Designing a minibinder against a ribonuclease P protein

A surface that mixes exposed hydrophobic side chains with many lysines poses a chemical problem: a partner must cover the greasy parts without stranding charges away from water. Here that surface belongs to the ribonuclease P protein component of Phoenicibacter congonensis, and the partner is a helical, 94-residue minibinder.

Target sequence: MFKTIKKSDEISELFKVGKLVSFRHFSIFYVDSEESKIAFIAGKKLGNSVKRNYLKRKLRRVYIENQAWFAGKKAIIVAKYKLLAADDQDVDRDFKRVTRRSFEESGKKDSNPGN

Starting binder: MSLRERLEARREIRRMARRFRFLVRLFVSEEEAEEFDRLLDRVLSGDPDTFEEDMEALRREVERLLDEDDEVLHAFRAFLEIIGEAREEERALQ

Modelled complex:
């Protein structure tokens, strides 16, 4: 399904020089890459291992549901505290809000179909 | 190392510092992040009389704060190594 980032040096590089996009429920650090790769991180302060695994599953869903945006990127998604109580609809609305301009541009090239 | 190269290295370290201040807040409380900020400020002031003590204090705090978050701890260690390497390059000018 997807390839994960395993090497500590790759993760360190992304934190040092990757592009940063901040969402309400998480932050994403990324660079452009021929191979799409992903890591999901939930810090220990967010809870015990059960809660952290829950958060990582929510991050995986975001990745899978938004593959067009993540394609061609090596990325890390870092959970924020607000993700614990968030429903998926709020997460998805915020993701689209933050990334919208990129996707709206691709759909409008051929003039306005509704017009 | 020329003066221009030293100034560019300092600018790069300050840019990374802003990033690592943001990053630490994803993993610790605001109170803990403010302590990280204070320790980092001391290191970045560059006082040669206290630099080694300041670096050791910062390193200890980073290890304490992130000891169970290995991937991000690795990134912080690399950041601190970059600061130390820049200090050594400035010393080699002498």
């Amino acid at each position: 399904m997807f390839k994960t980032i395993k090497k500590s040096d790759e993760i360190s590089e992304l934190f040092k020089v990757g592009k940063l996009v901040s969402f309400r429920h998480f932050s994403i650090f990324y660079v452009d890459s021929e191979e799409s790769k992903i890591a999901f991180i939930a810090g220990k302060k967010l809870g015990n291992s059960v809660k952290r695994n829950y958060l990582k599953r929510k991050l995986r869903r975001v990745y899978i549901e938004n593959q067009a945006w993540f394609a061609g990127k090596k990325a890390i998604i870092v959970a924020k505290y607000k993700l614990l109580a968030a429903d998926d609809q709020d997460v998805d609305r915020d993701f689209k809000r933050v990334t919208r301009r990129s996707f709206e541009e691709s759909g409008k090239k051929d003039s306005n179909p509704g017009n | 190392m020329s003066l221009r190269e030293r100034l560019e290295a300092r600018r790069e370290i300050r840019r990374m510092a802003r990033r690592f201040r943001f990053l630490v807040r994803l993993f610790v409380s605001e109170e803990e992040a403010e302590e990280f900020d204070r320790l980092l400020d001391r290191v970045l002031s560059g006082d040669p009389d206290t630099f080694e003590e300041d670096m050791e204090a910062l390193r200890r705090e980073v290890e304490r704060l992130l000891d169970e978050d290995d991937e991000v701890l690795h990134a912080f260690r690399a950041f601190l190594e970059i600061i130390g390497e820049a200090r050594e390059e400035e010393r080699a000018l002498q």

All structures and binding outcomes here are predictions, with no measurements behind them. Mutations are made on the working design, the best so far. Residues belong to the binder unless labelled as the target's.

1. F20R+V28E+H74R+A75N changes residues touching target K16, K45, S8/D9 and S12/F15, respectively. Binding-wise, the variant is predicted to be severely impaired. No reliable pose emerges; making three hydrophobic contacts polar may be the cause.

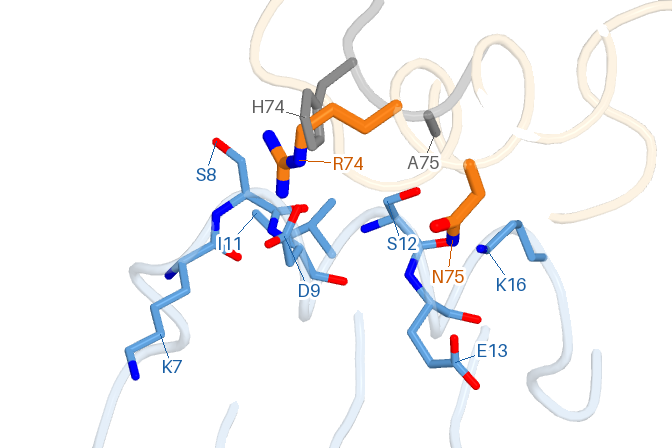
A75N and H74R overlaid on the earlier pose near target S8, D9 and S12, with old side chains gray, new ones orange and target residues blue. Each close-up shows one of several predicted models, with close polar atoms joined by dashes; the text follows the consensus of the predictions, so the two can differ.

2. L26E+V72L alters a leucine lying against target F29, V78 and K80, and a valine against target F15. Binding is expected to fall far below that of the working design. The complex is uncertain, but a carboxylate plausibly suits this largely hydrophobic spot poorly.

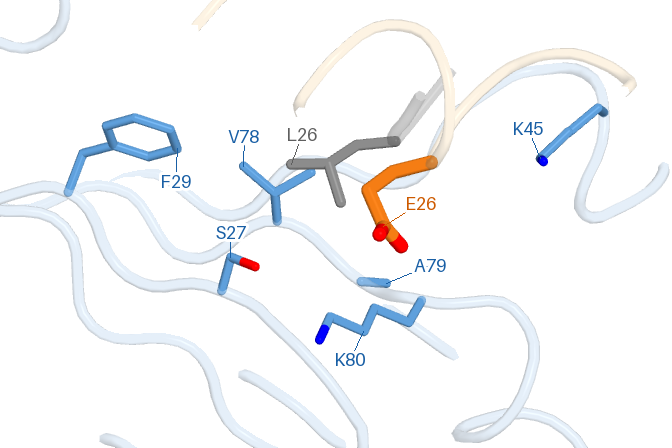
L26E beside target F29, V78 and K80.

3. F22L+E68N replaces a ring covering target L20, S27 and F29, and a glutamate against target K44. The variant is predicted to bind much less avidly. N68 keeps its contact while L22 has no lasting partner, suggesting that position 22 needs the ring's reach.

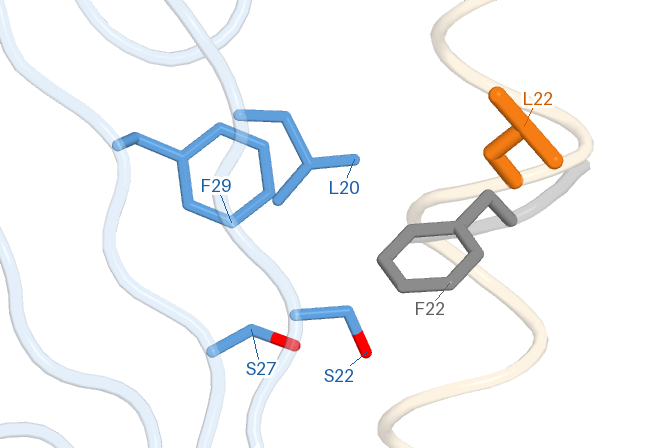
F22L beside target L20, S27 and F29.

4. F20Y+E32N+E68R+V72T changes residues meeting target K16, K45, K44 and F15, respectively. It is modelled as a badly compromised binder. R68 makes a backbone hydrogen bond with target K44, but Y20 only grazes the surface, and N32 and T72 disengage. Losing both the E32 salt bridge and hydrophobic packing probably contributes.

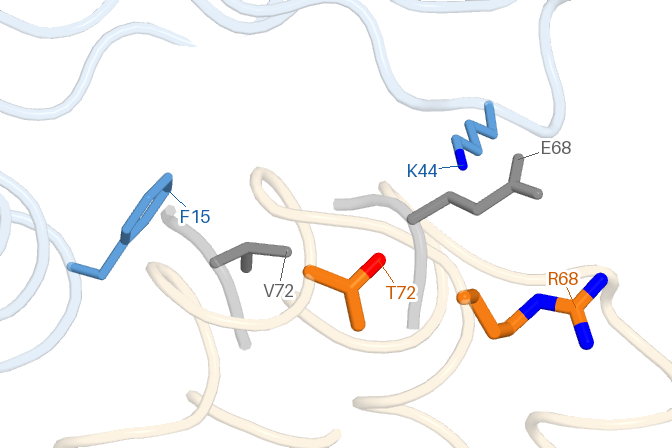
E68R and V72T with target K44 and F15.

5. V28W+E68W enlarges two loop residues, one brushing target K45 and the other resting on target K44. Predicted binding is greatly impaired. No dependable pose results, perhaps because two indole rings crowd these lysines.

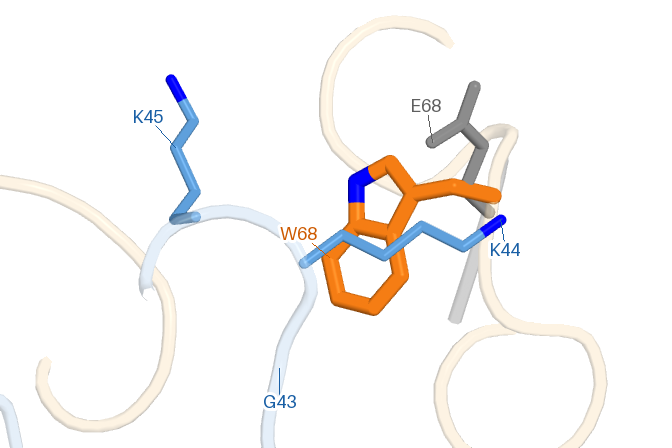
E68W near target G43, K44 and K45.

6. L65I+D69P changes a leucine without lasting target contact and an aspartate that hydrogen-bonds to the backbone of target K44. Binding is expected to decrease. I65 stays disengaged and P69 merely skims that lysine, so the lost hydrogen bond is a likely cost.

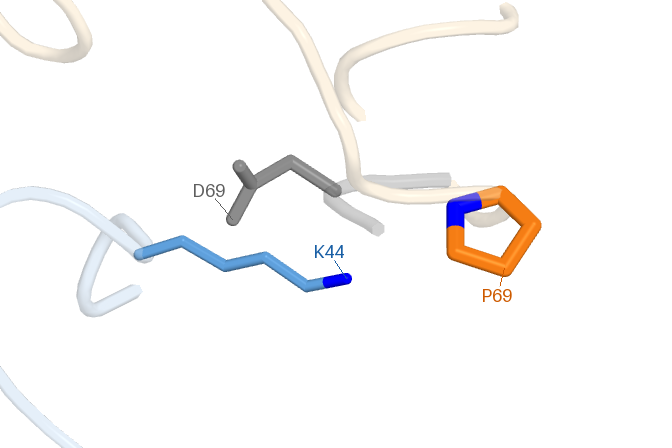
D69P beside target K44, with the old binder overlaid on the new pose.

7. L26R+F27Y+E71Y+V72F alters contacts with target F29/V78/K80, I41/G43/V78, I11 and F15, respectively. The variant is predicted to bind far less avidly. Its placement is unresolved; four larger side chains may overfill the interface.

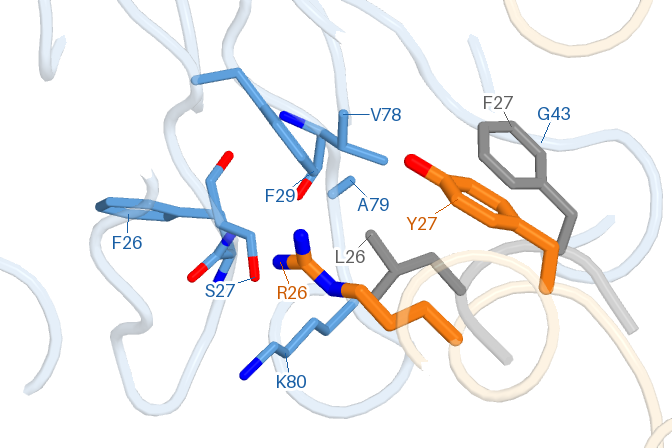
L26R and F27Y overlaid on the earlier pose near target F29, G43 and V78.

8. E12D+F27L+D67P+E71L changes two acids lacking steady contacts, along with F27 on target I41, G43 and V78, and E71 on target I11. It is modelled as an improved binder and becomes the working design. L27 sits on target G43, and its backbone hydrogen-bonds to those of target K44 and K45. L71 lies along target I5, K6 and K7, while D12 reaches target K16. The smaller residue at 27 may let the backbones approach, though no mutation is tested alone.

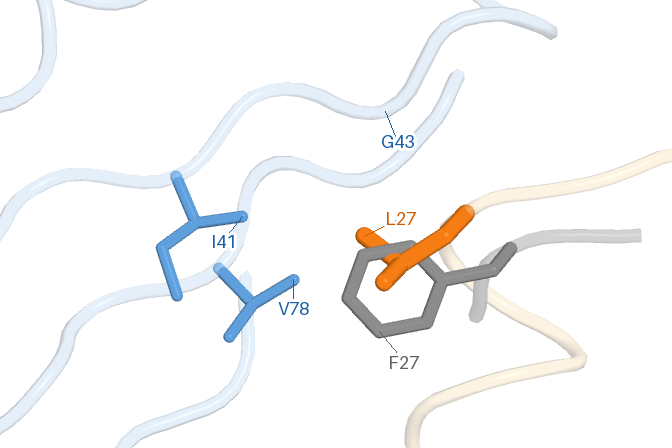
F27L beside target I41, G43 and V78.

9. D12N+R19F+L27V+L71Q alters those three new contacts, plus an arginine that hydrogen-bonds to the target backbone at L14, F15 and G18. Binding-wise, the prediction is severe impairment. No convincing pose forms, possibly because several anchors change together.

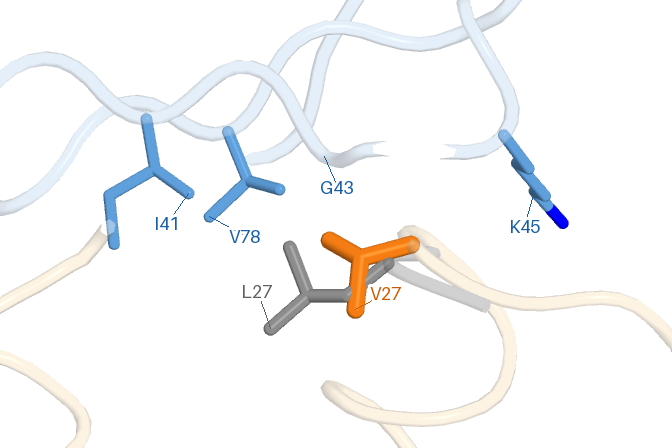
L27V near target I41, G43 and K45.

10. R15F+R25F+L27R+A75V changes residues hydrogen-bonded to target K16/G18, K45 and K44/K45, respectively, and an alanine on target I11. Binding is expected to drop sharply. With no trustworthy pose, one can only suspect lost hydrogen bonds or repulsion between R27 and the target's lysines.

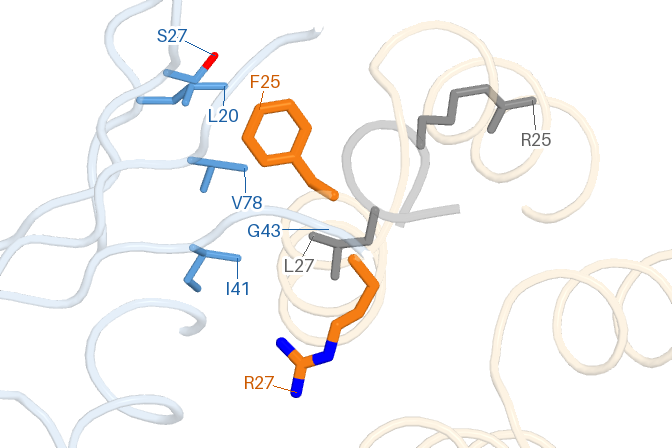
L27R and R25F with target L20, S27, I41 and G43.

11. D12S+R19T shortens the aspartate on target K16 and the arginine bonded to the target backbone. The variant is predicted to bind much less avidly. T19 still touches target F15 and F29 without those bonds, S12 disengages, and E32 loses its salt bridge, by now with target K44. The losses may act together, so the arginine cannot be singled out.

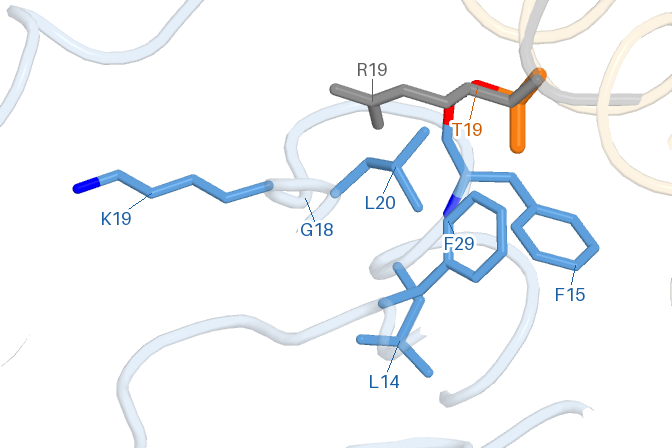
R19T near target F15, G18 and F29.

12. S29D+L65Q changes residues that only brush target K45 and K44, respectively. It is modelled as roughly equivalent to the working design and is not kept. Q65 gains a backbone hydrogen bond with target K44, while D29 stays marginal. Such peripheral contacts may offer little over contact with water.

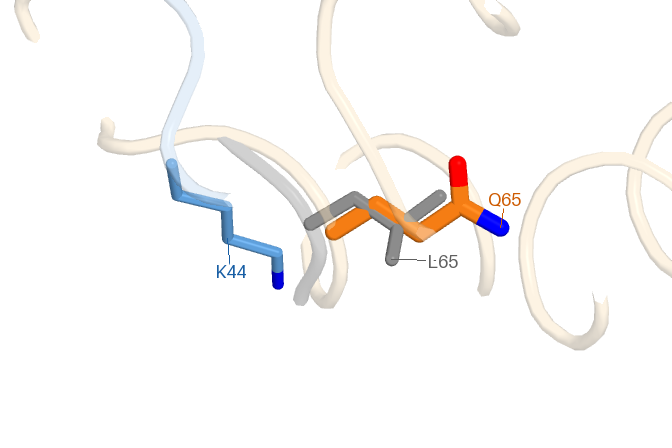
L65Q beside target K44.

13. F22Y+A78E modifies the ring on target L20, S27 and F29, and an alanine grazing target S12. Predicted binding is improved, and both mutations carry forward. Y22 retains the packing and adds a hydrogen bond to target S27, while E78 hydrogen-bonds to target S8 and S12. Either or both may help by pairing with serine hydroxyls.

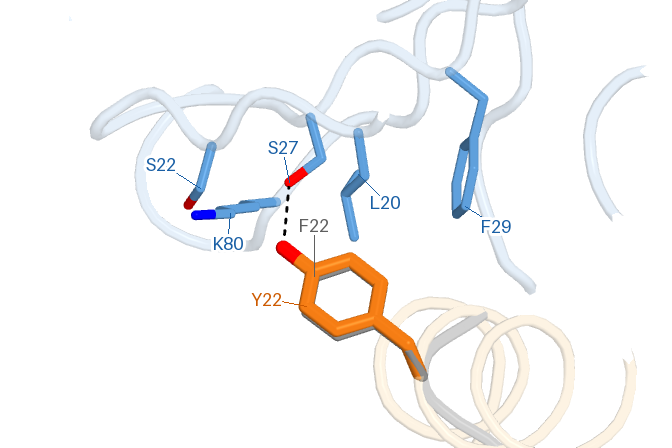
F22Y beside target L20, S27 and F29.

14. L27F+E32R replaces the leucine at target G43–K45 and the glutamate salt-bridged to target K44. Binding is expected to decrease steeply. F27 touches target I41 and G43 but lacks the backbone hydrogen bonds, and R32 finds no partner. Both mutations plausibly loosen the hold on the lysine pair.

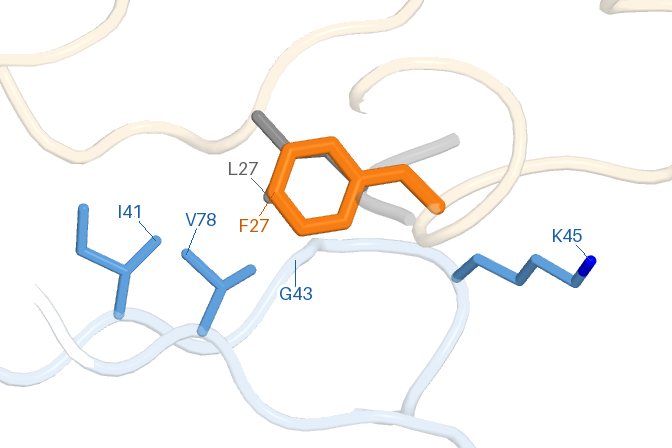
L27F near target I41, G43 and K45.

15. L71R+I82V changes a leucine spanning target I5–S8 and I11, and an isoleucine skimming target K16. The variant is predicted to bind less avidly. R71 hydrogen-bonds to the backbone of target I5 but packs only against target K6, and V82 loses touch. One new bond apparently cannot repay the lost packing.

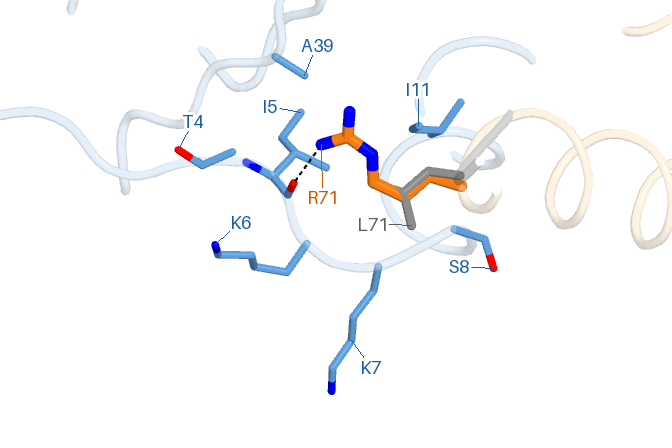
L71R beside target I5, K6 and K7.

16. L26F+L27Q+E78D+I82T alters contacts with target V78/K80, G43–K45, S8/S12 and, faintly, K16. It is modelled as a heavily compromised binder. F26 keeps only target K80, Q27 and D78 lose their hydrogen bonds, and T82 disengages. Aspartate may be too short to reach the serines, one of several possible costs.

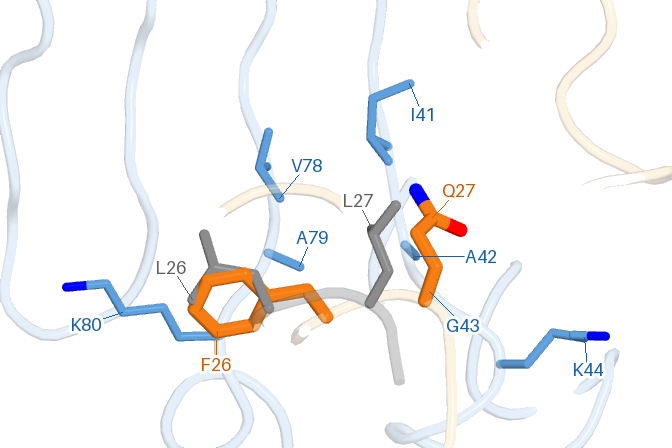
L27Q and L26F near target G43, K44, V78 and K80.

17. R19A+L23V+P67D+V72L changes the arginine bonded to the target backbone, a leucine on target F15 and V78, an unengaged proline, and a valine grazing target I11 and I41. Binding-wise, the variant is predicted to improve, and it becomes the working design. A19 and V23 both rest on target F15 and F29, and L72 on target F15 and I41. D67 forms a salt bridge with target K44, and E68 gains one with target R52. Together, the packing and charge pairs seem to outweigh the arginine's hydrogen bonds.

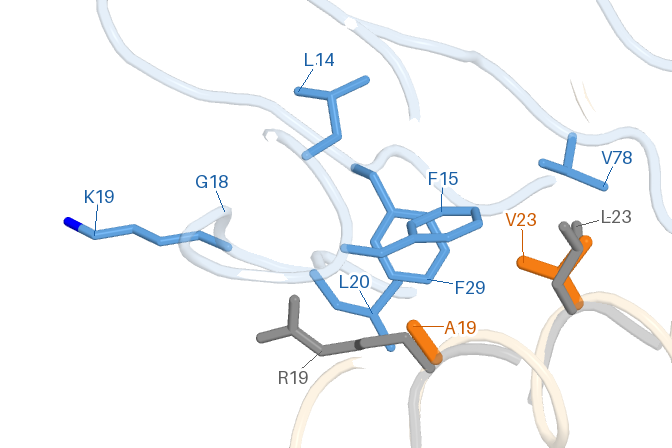
R19A and L23V near target F15, G18 and F29.

18. L27F+L71A+L72N+I82V replaces leucines on target G43–K45, I5–K7 and F15/I41, and the isoleucine near target K16. Binding is expected to fall drastically. No credible pose remains, plausibly because three leucine contacts are disturbed at once.

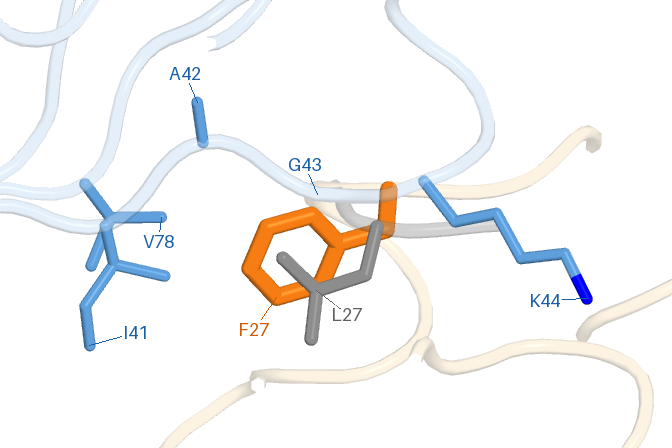
L27F near target I41, G43 and K44.

Design 17 is the best overall and is predicted to bind far better than the start. It carries E12D+R19A+F22Y+L23V+F27L+E71L+V72L+A78E, with position 67 back to its original aspartate.

Final binder: MSLRERLEARRDIRRMARAFRYVVRLLVSEEEAEEFDRLLDRVLSGDPDTFEEDMEALRREVERLLDEDDLLLHAFREFLEIIGEAREEERALQ

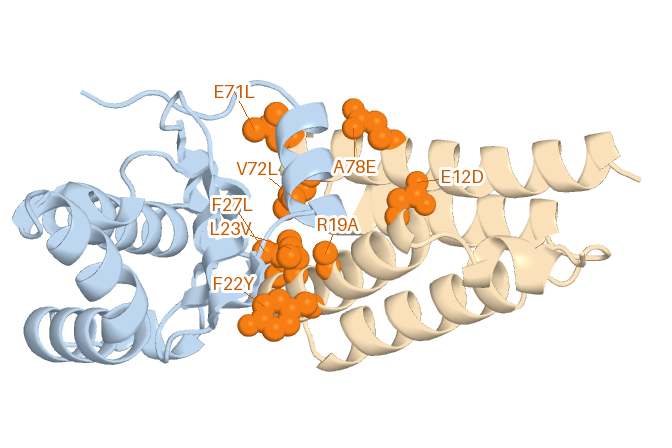
The final complex, with the target pale blue, the binder pale orange and side chains that differ from the start as orange spheres.

The predictions favor a hydrophobic center over target F15, F29 and I41, built from M16, F20, L72 and the small A19 and V23, with L26 on target V78. Position 22 does best with an aromatic ring, and tyrosine adds a bond to target S27. Leucine is favored at 27, where the backbone pairs with target K44 and K45, and at 71, along target I5–K7.

Around this center, the predictions favor acids: D67 and E68 facing target K44 and R52, and E78 reaching target S8 and S12. They disfavor designs that put charge at 26 or 27, return a ring to 27, make 71 or 72 polar, or remove the acid at 32. Because every design combines mutations, these preferences for single positions remain inferences.